The surface in question on bacterial large ribosomal subunit protein bL17 is mostly helical, bordered by strands and loops, and mixes hydrophobic, polar and charged side chains. The binder that covers it is a nanobody. All structures and binding effects described here are computed, and none has been measured.

Target sequence: MKHQKNFKRLNMAGPLRMAVLRNQVISLIMNGSLTTTKARAKEARRFAERLVTLARGGNEMTLRRRAKALLPYKEEALVKLFKEIAPRYIERPGGYTRVLLLGRRMSDTAEMARIEWV

Starting nanobody: QVQLVESGGGLVQAGGSLRLSCAASGFTFRINAMAWFRRAPGKEREFVAAILVVTGETFYTDSVKGRFTISRDHAKNTVSLQMNSLRPEDTAVYYCATNLRDMDPEYWGQGTRVTVSA

This is the structural model for those sequences.
């Protein structure tokens, strides 16, 4: 079960979750780091590293179109991905980000983390 | 200290309109989304609407779609909820919330009461 209690009441939970994930990855691209919960940082890492692996294949129209399909709303982020971020990792076999544990947040005891580029 | 302050609640007749506002202050990290939730008497809090900060995407629960509009003023770090064609079923305390985590906000305001009379 995908833990979707009351899913009918929140029928947009999947689309909203994906939109929040995309927003977080755009923020990572634009700002170099992102602070969020540990679980969300790990999700953001997987998605961000998929984008870097895609973009390091070269700044070509086909690859730009594929990346835009994954991040459709922010052209500035796509440009930064292809021209600044991906070129750093051409020689690297993977592991373009790190997740730093920051301890628990007082309000709800969620384990917090920062994700940043290596 | 983090603070969310709602305003604009009150008493209105069915078919009327109200505009709620929420001002966010004291945040030392990026807000990823701003949202409105509501709690009717004797019921649990339910999601009403959200706006994502980076992309501007909006989400609404089905019962308010077409009647409510969420918007954000980037310059003032405020979110608004325009509520049109109000019904008695919209009677609730409306809460501003931010930093969604899987539809689970990290911060909440104190709420503003909306009463819709027949």
């Amino acid at each position: 079960m995908k833990h979707q209690k009351n899913f009918k009441r929140l029928n947009m939970a999947g689309p909203l979750r994906m939109a929040v994930l995309r927003n977080q990855v755009i923020s990572l691209i634009m700002n170099g780091s992102l602070t969020t919960t540990k679980a969300r940082a790990k999700e953001a890492r997987r998605f961000a590293e998929r984008l870097v692996t895609l973009a390091r294949g070269g700044n070509e129209m086909t690859l730009r179109r594929r990346a835009k399909a994954l991040l459709p709303y922010k052209e500035e982020a796509l440009v930064k991905l292809f021209k600044e971020i991906a070129p750093r990792y051409i020689e690297r076999p993977g592991g373009y980000t790190r997740v730093l544990l920051l301890g628990r947040r007082m309000s709800d005891t969620a384990e917090m983390a920062r994700i940043e580029w290596v | 200290q983090v603070q969310l302050v709602e305003s604009g609640g009150g008493l209105v007749q069915a078919g009327g309109s109200l505009r709620l506002s929420c001002a966010a202050s004291g945040f030392t990290f990026r807000i990823n989304a701003m949202a409105w939730f509501r709690r009717a008497p004797g019921k649990e809090r339910e999601f009403v609407a959200a706006i994502l900060v980076v992309t501007g995407e909006t989400f609404y629960t089905d019962s308010v779609k077409g009647r409510f509009t969420i918007s954000r003023d980037h310059a003032k770090n405020t979110v608004s909820l325009q509520m049109n064609s109000l019904r008695p079923e919209d009677t609730a305390v409306y809460y501003c919330a931010t930093n969604l985590r899987d539809m689970d906000p990290e911060y909440w305001g104190q709420g503003t009461r909306v009463t819709v009379s027949a």

Residues are numbered sequentially along each chain. Every swap is made in the nanobody, and each design is compared with its parent, the best design so far.

What do Leu52Asp and Glu57Gln do together in CDR2? They are predicted to destabilize the complex, so the start remains the parent. Neither nanobody can be placed reliably on the target, which leaves no contacts to explain the difference.

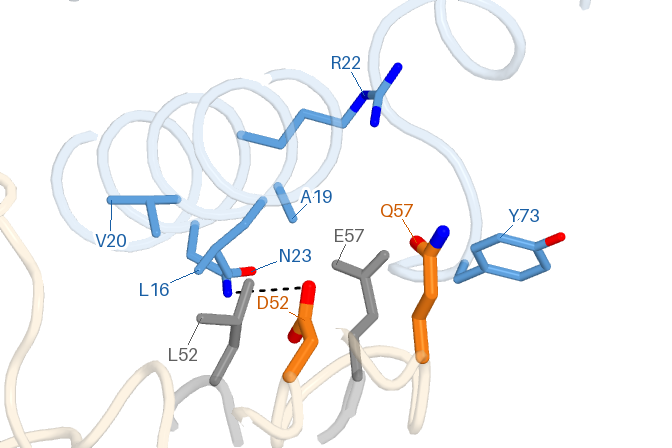
Leu52Asp and Glu57Gln near target Ala19, Asn23 and Tyr73, with old side chains gray, new ones orange and target residues blue. Here and below, any dashes link polar atoms that lie close in one sampled model; the text counts only contacts that most of the models share.

How does Pro105Phe fare in CDR3? This design is expected to be a weaker binder and is set aside. Its position on the target is also uncertain, so the cause is unclear.

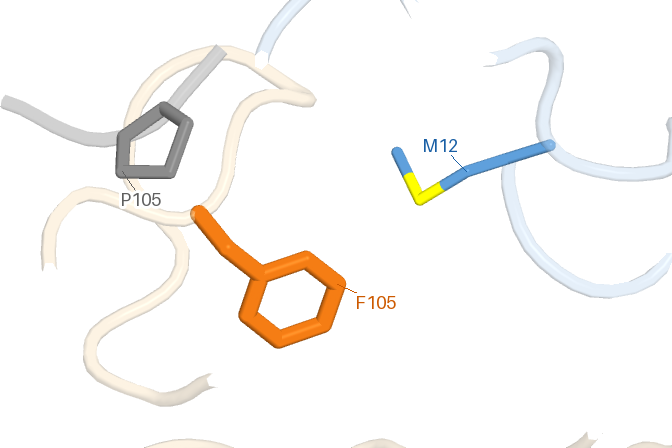
Pro105Phe with target Met12.

What follows from Val53Thr with Asp102Gly? The pair is predicted to stabilize the complex and is carried forward. A defined pose emerges, with Thr53 grazing target Asn23 and Gly102 grazing target Leu16 and Arg17. Such light contacts explain little, and neither swap can be credited alone.

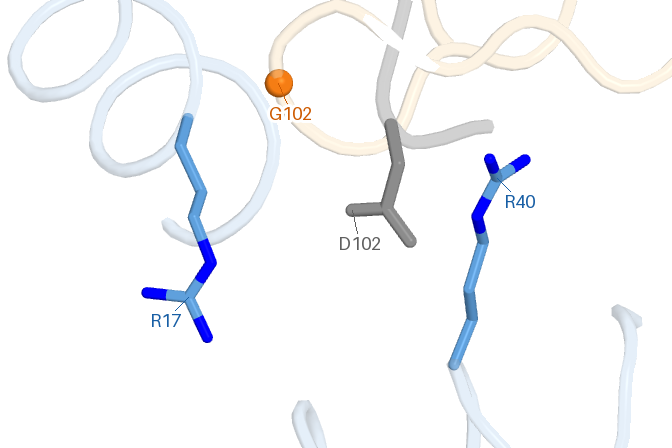
Asp102Gly with target Arg17 and Arg40.

What about Phe59Tyr with Gly102Thr? A much weaker binder is expected, and the parent stays. Phe59 rests against target Pro15, Leu16 and Ala19, whereas the variant has no dependable pose. A hydroxyl may suit that hydrophobic patch poorly, or threonine may crowd position 102.

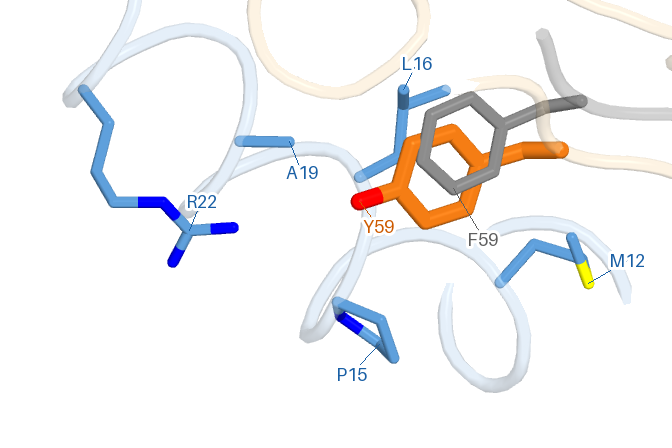
Phe59Tyr beside target Pro15, Leu16 and Ala19.

How do Arg101Gly and Pro105Phe act together? The result is expected to be a stronger binder and becomes the parent. Arg101 forms a salt bridge with target Glu43 but lies near positively charged target Arg17 and Arg40. Gly101 only brushes the surface, and Phe105, like the proline, makes no lasting contact.

The nanobody shifts, losing two backbone hydrogen bonds to target Arg40 and the packing of Phe47 on target Leu16. In exchange, Asn32 and Thr55 gain contacts with target Asn23, and Met103 meets target Arg17. Relief of charge repulsion may contribute, though the swaps are not separated on this parent.

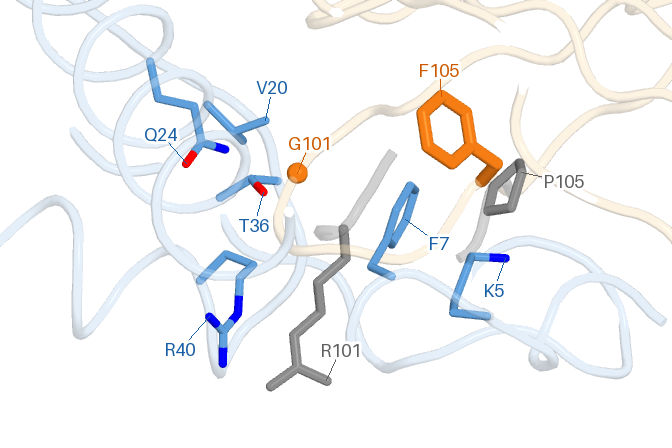
Arg101Gly and Pro105Phe near target Phe7, Val20 and Arg40, with the old binder laid onto the new pose.

What happens with Thr55Asn and Tyr107Arg? They are predicted to destabilize the complex greatly and are dropped. In the parent, Thr55 lies against target Asn23 and Tyr73 and makes a backbone hydrogen bond to the former, while Tyr107 skims target Arg105. The variant cannot be placed reliably, and either swap could be responsible.

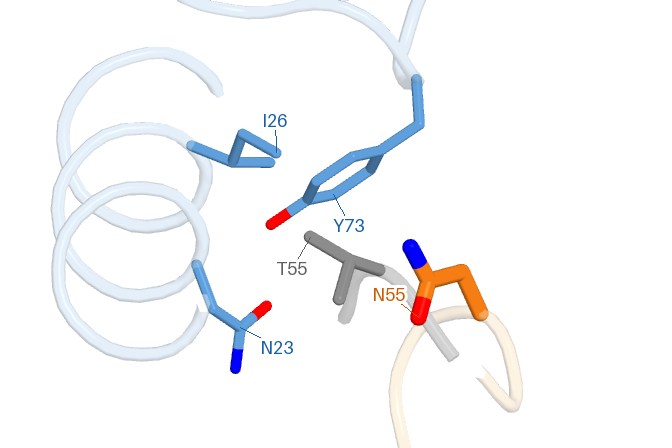
Thr55Asn among target Asn23, Ile26 and Tyr73.

Where do Val54Ser and Glu57Ile lead? To what is expected to be a far weaker binder, with no settled pose. The parent's Val54 nestles against target Asn23 and Ile26, and its Glu57 pairs with target Arg22 and hydrogen-bonds to target Tyr73. Serine offers less hydrophobic surface, and isoleucine can make neither polar interaction, so both may cost something.

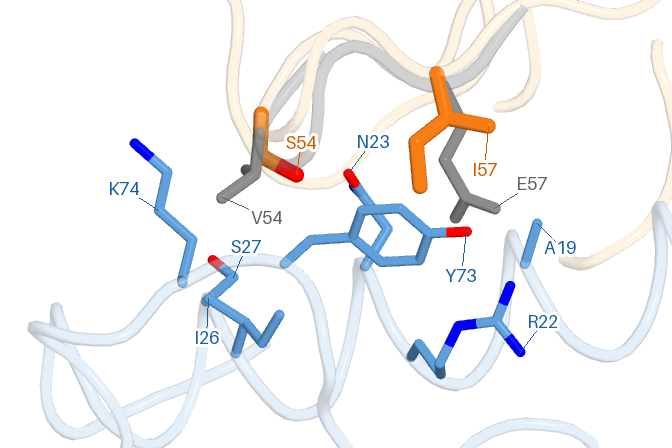
Val54Ser and Glu57Ile laid onto the parent's pose, near target Arg22, Ile26 and Tyr73.

What is the effect of Leu52Asp with Met103Asp? Severe destabilization is predicted, and the pose becomes uncertain. Leu52 covers target Ala19, Val20 and Asn23, while Met103 covers target Ala13, Leu16 and Arg17. Burying carboxylates on this largely nonpolar helix face would probably be costly.

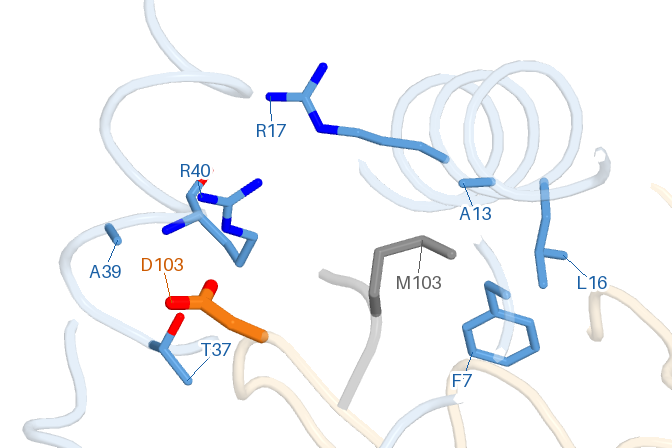
Met103Asp laid onto the parent's pose, near target Ala13, Leu16 and Arg17.

How does the parent respond to Thr55Arg and Phe105Ser? This design is expected to bind much more weakly and has no clear placement. Since Phe105 lacks a steady target contact, a long arginine disturbing Thr55's fit against target Asn23 and Tyr73 is plausible, though an effect on CDR3 shape remains possible.

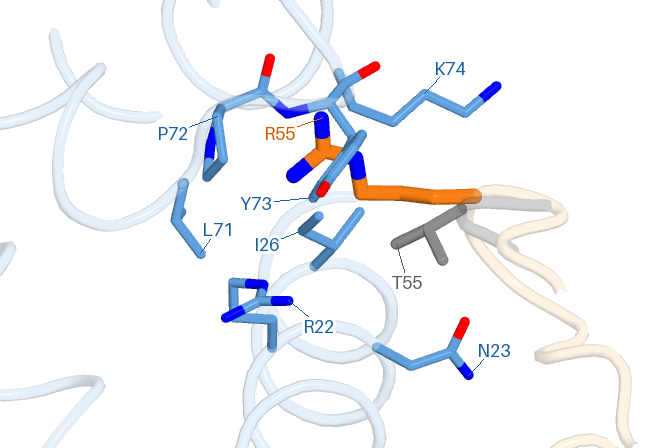
Thr55Arg laid onto the parent's pose, beside target Asn23, Tyr73 and Lys74.

What comes of Thr53Asn with Gly102Trp? The swaps are predicted to destabilize the complex sharply, leaving no trustworthy pose. Thr53 only grazes target Asn23, as Gly102 does target Val20 and Arg40. Light contact need not mean spare room, and the loop may depend on glycine's size or flexibility.

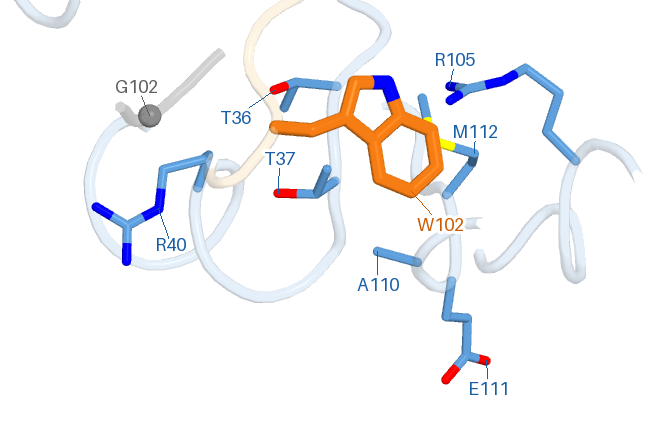
Gly102Trp laid onto the parent's pose, near target Thr37, Arg40 and Met112.

And Thr53Arg alone? A far weaker binder is expected, so the parent stands. Threonine's faint contact with target Asn23 hardly explains this, and the variant's pose is unresolved. Arginine may be too bulky, or unwelcome near a basic surface.

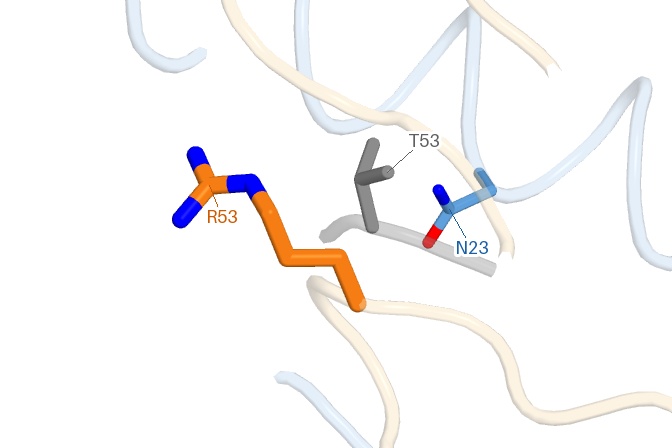
Thr53Arg with target Asn23.

What do Gly101Tyr and Tyr107Asp change? Predicted stability is about the same, and the parent is kept. Tyr101 reaches target Thr35, Thr36, Arg105 and Met112, while Asp107 gives up a faint contact with target Arg105. The shifted pose adds packing on target Leu10 and Leu16 but loses that of Phe29 on target Met112 and Thr55 on target Asn23, so gains and losses may cancel.

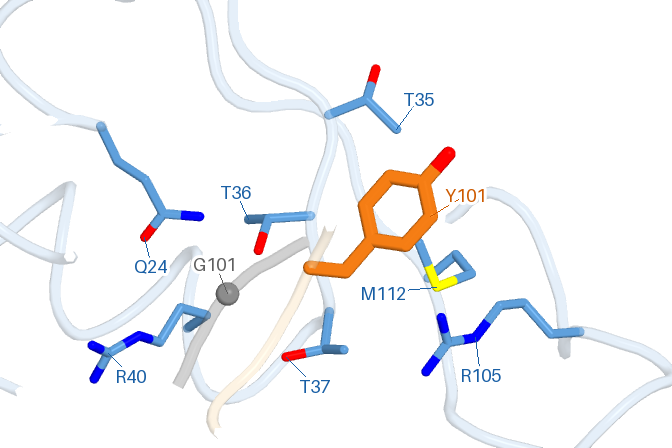
Gly101Tyr among target Thr35, Thr36, Arg105 and Met112.

How does Glu57Trp compare with the parent? It is predicted to destabilize the complex by a wide margin. Tryptophan leans on target Ala19 and Tyr73 in a shifted pose, but the salt bridge to target Arg22 and the hydrogen bond to Tyr73 are gone. Added bulk apparently cannot replace polar contact here.

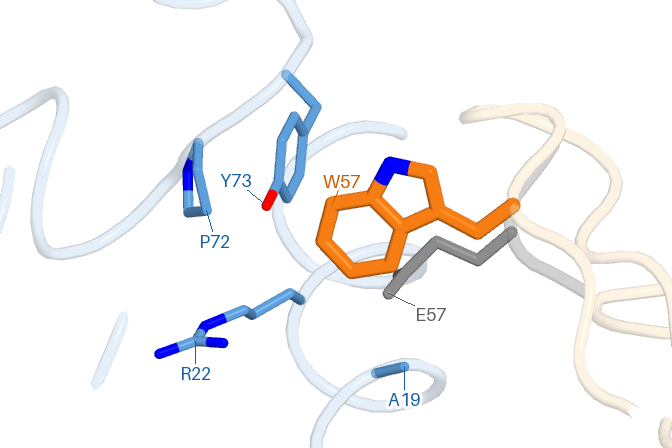
Glu57Trp beside target Ala19, Arg22 and Tyr73.

What results from Glu57Ala with Met103Asp? The design is expected to be a weaker binder and is not kept. Ala57 still touches target Tyr73 but makes neither polar interaction. As the pose moves, Asp103 forms a salt bridge with target Arg40 in place of methionine's helix packing, seemingly too little to cover the combined losses.

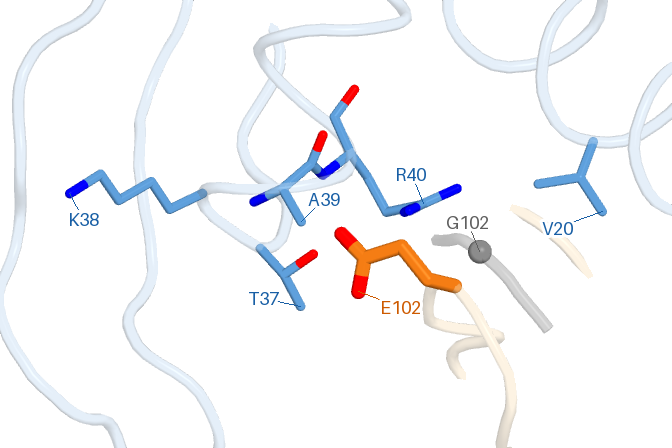
Gly102Glu, from the design that follows, laid onto the parent's pose near target Val20, Thr37 and Arg40.



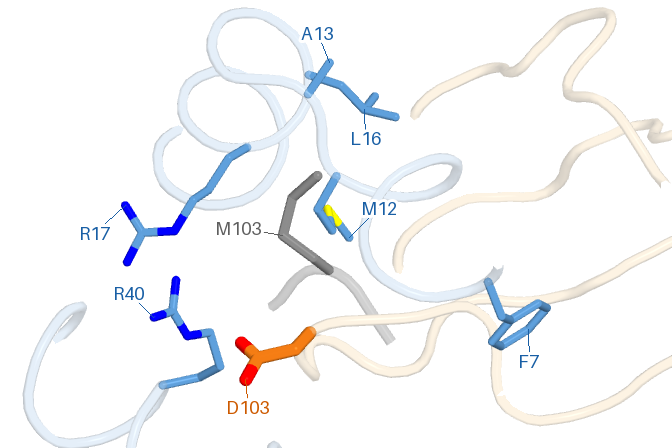
Met103Asp with target Leu16, Arg17 and Arg40.

What of Thr55Gln with Gly102Glu, made from the same parent just before that pair? Much weaker binding is predicted, with no reliable pose. Glutamine may spoil Thr55's fit against target Asn23 and Tyr73, and glutamate may crowd position 102 despite the nearby positive charge of target Arg40.

What does Glu57Gln do alone? It is predicted to stabilize the complex and is carried forward. Gln57 keeps the hydrogen bond and packing with target Tyr73 but gives up the salt bridge to target Arg22, while Asn32 gains a hydrogen bond to the backbone of target Val20. Taken with the other swaps here, this suggests that hydrogen bonding to the tyrosine matters more than charge.

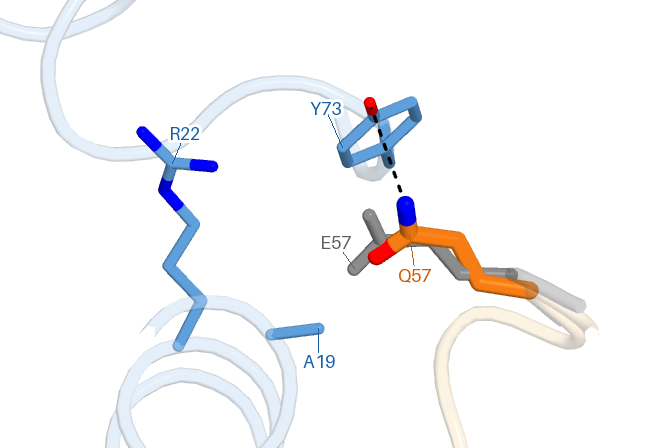
Glu57Gln beside target Ala19, Arg22 and Tyr73.

This design is the best of the series, with a confidently modelled interface, and is expected to be a far stronger binder than the start. It carries Val53Thr, Glu57Gln, Arg101Gly, Asp102Gly and Pro105Phe.

Final sequence: QVQLVESGGGLVQAGGSLRLSCAASGFTFRINAMAWFRRAPGKEREFVAAILTVTGQTFYTDSVKGRFTISRDHAKNTVSLQMNSLRPEDTAVYYCATNLGGMDFEYWGQGTRVTVSA

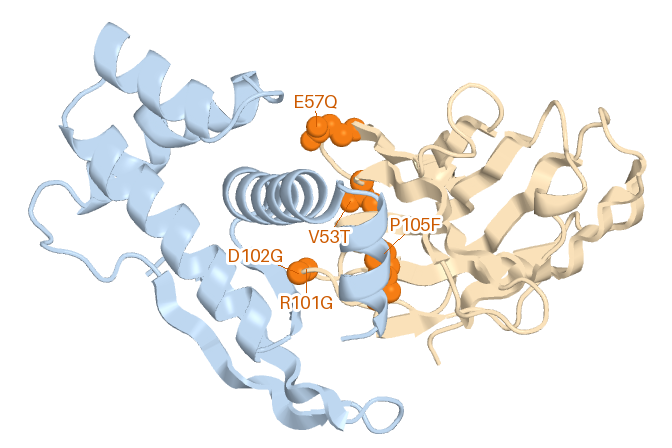
The final complex, with the target pale blue, the binder pale orange and side chains that differ from the start as orange spheres.

The predictions favor a binder that lays hydrophobic Leu52, Phe59 and Met103 along the target helix around Leu16 and Ala19, with Phe47 on target Leu10 and Met12. Binder Asn32, Val54 and Thr55 surround target Asn23 with hydrogen bonds and packing, and Leu100 makes backbone hydrogen bonds to target Gln24 and Thr36. Position 57 does best with a neutral polar side chain that bonds to target Tyr73.

They also favor threonine at 53 and 55 and glycine at 102, while 101 appears more tolerant. Arginine at 53 and tryptophan at 57 are the clearest things to avoid. Paired swaps also argue, less directly, against aspartate at 52 or 103 and larger side chains at 55 or 102.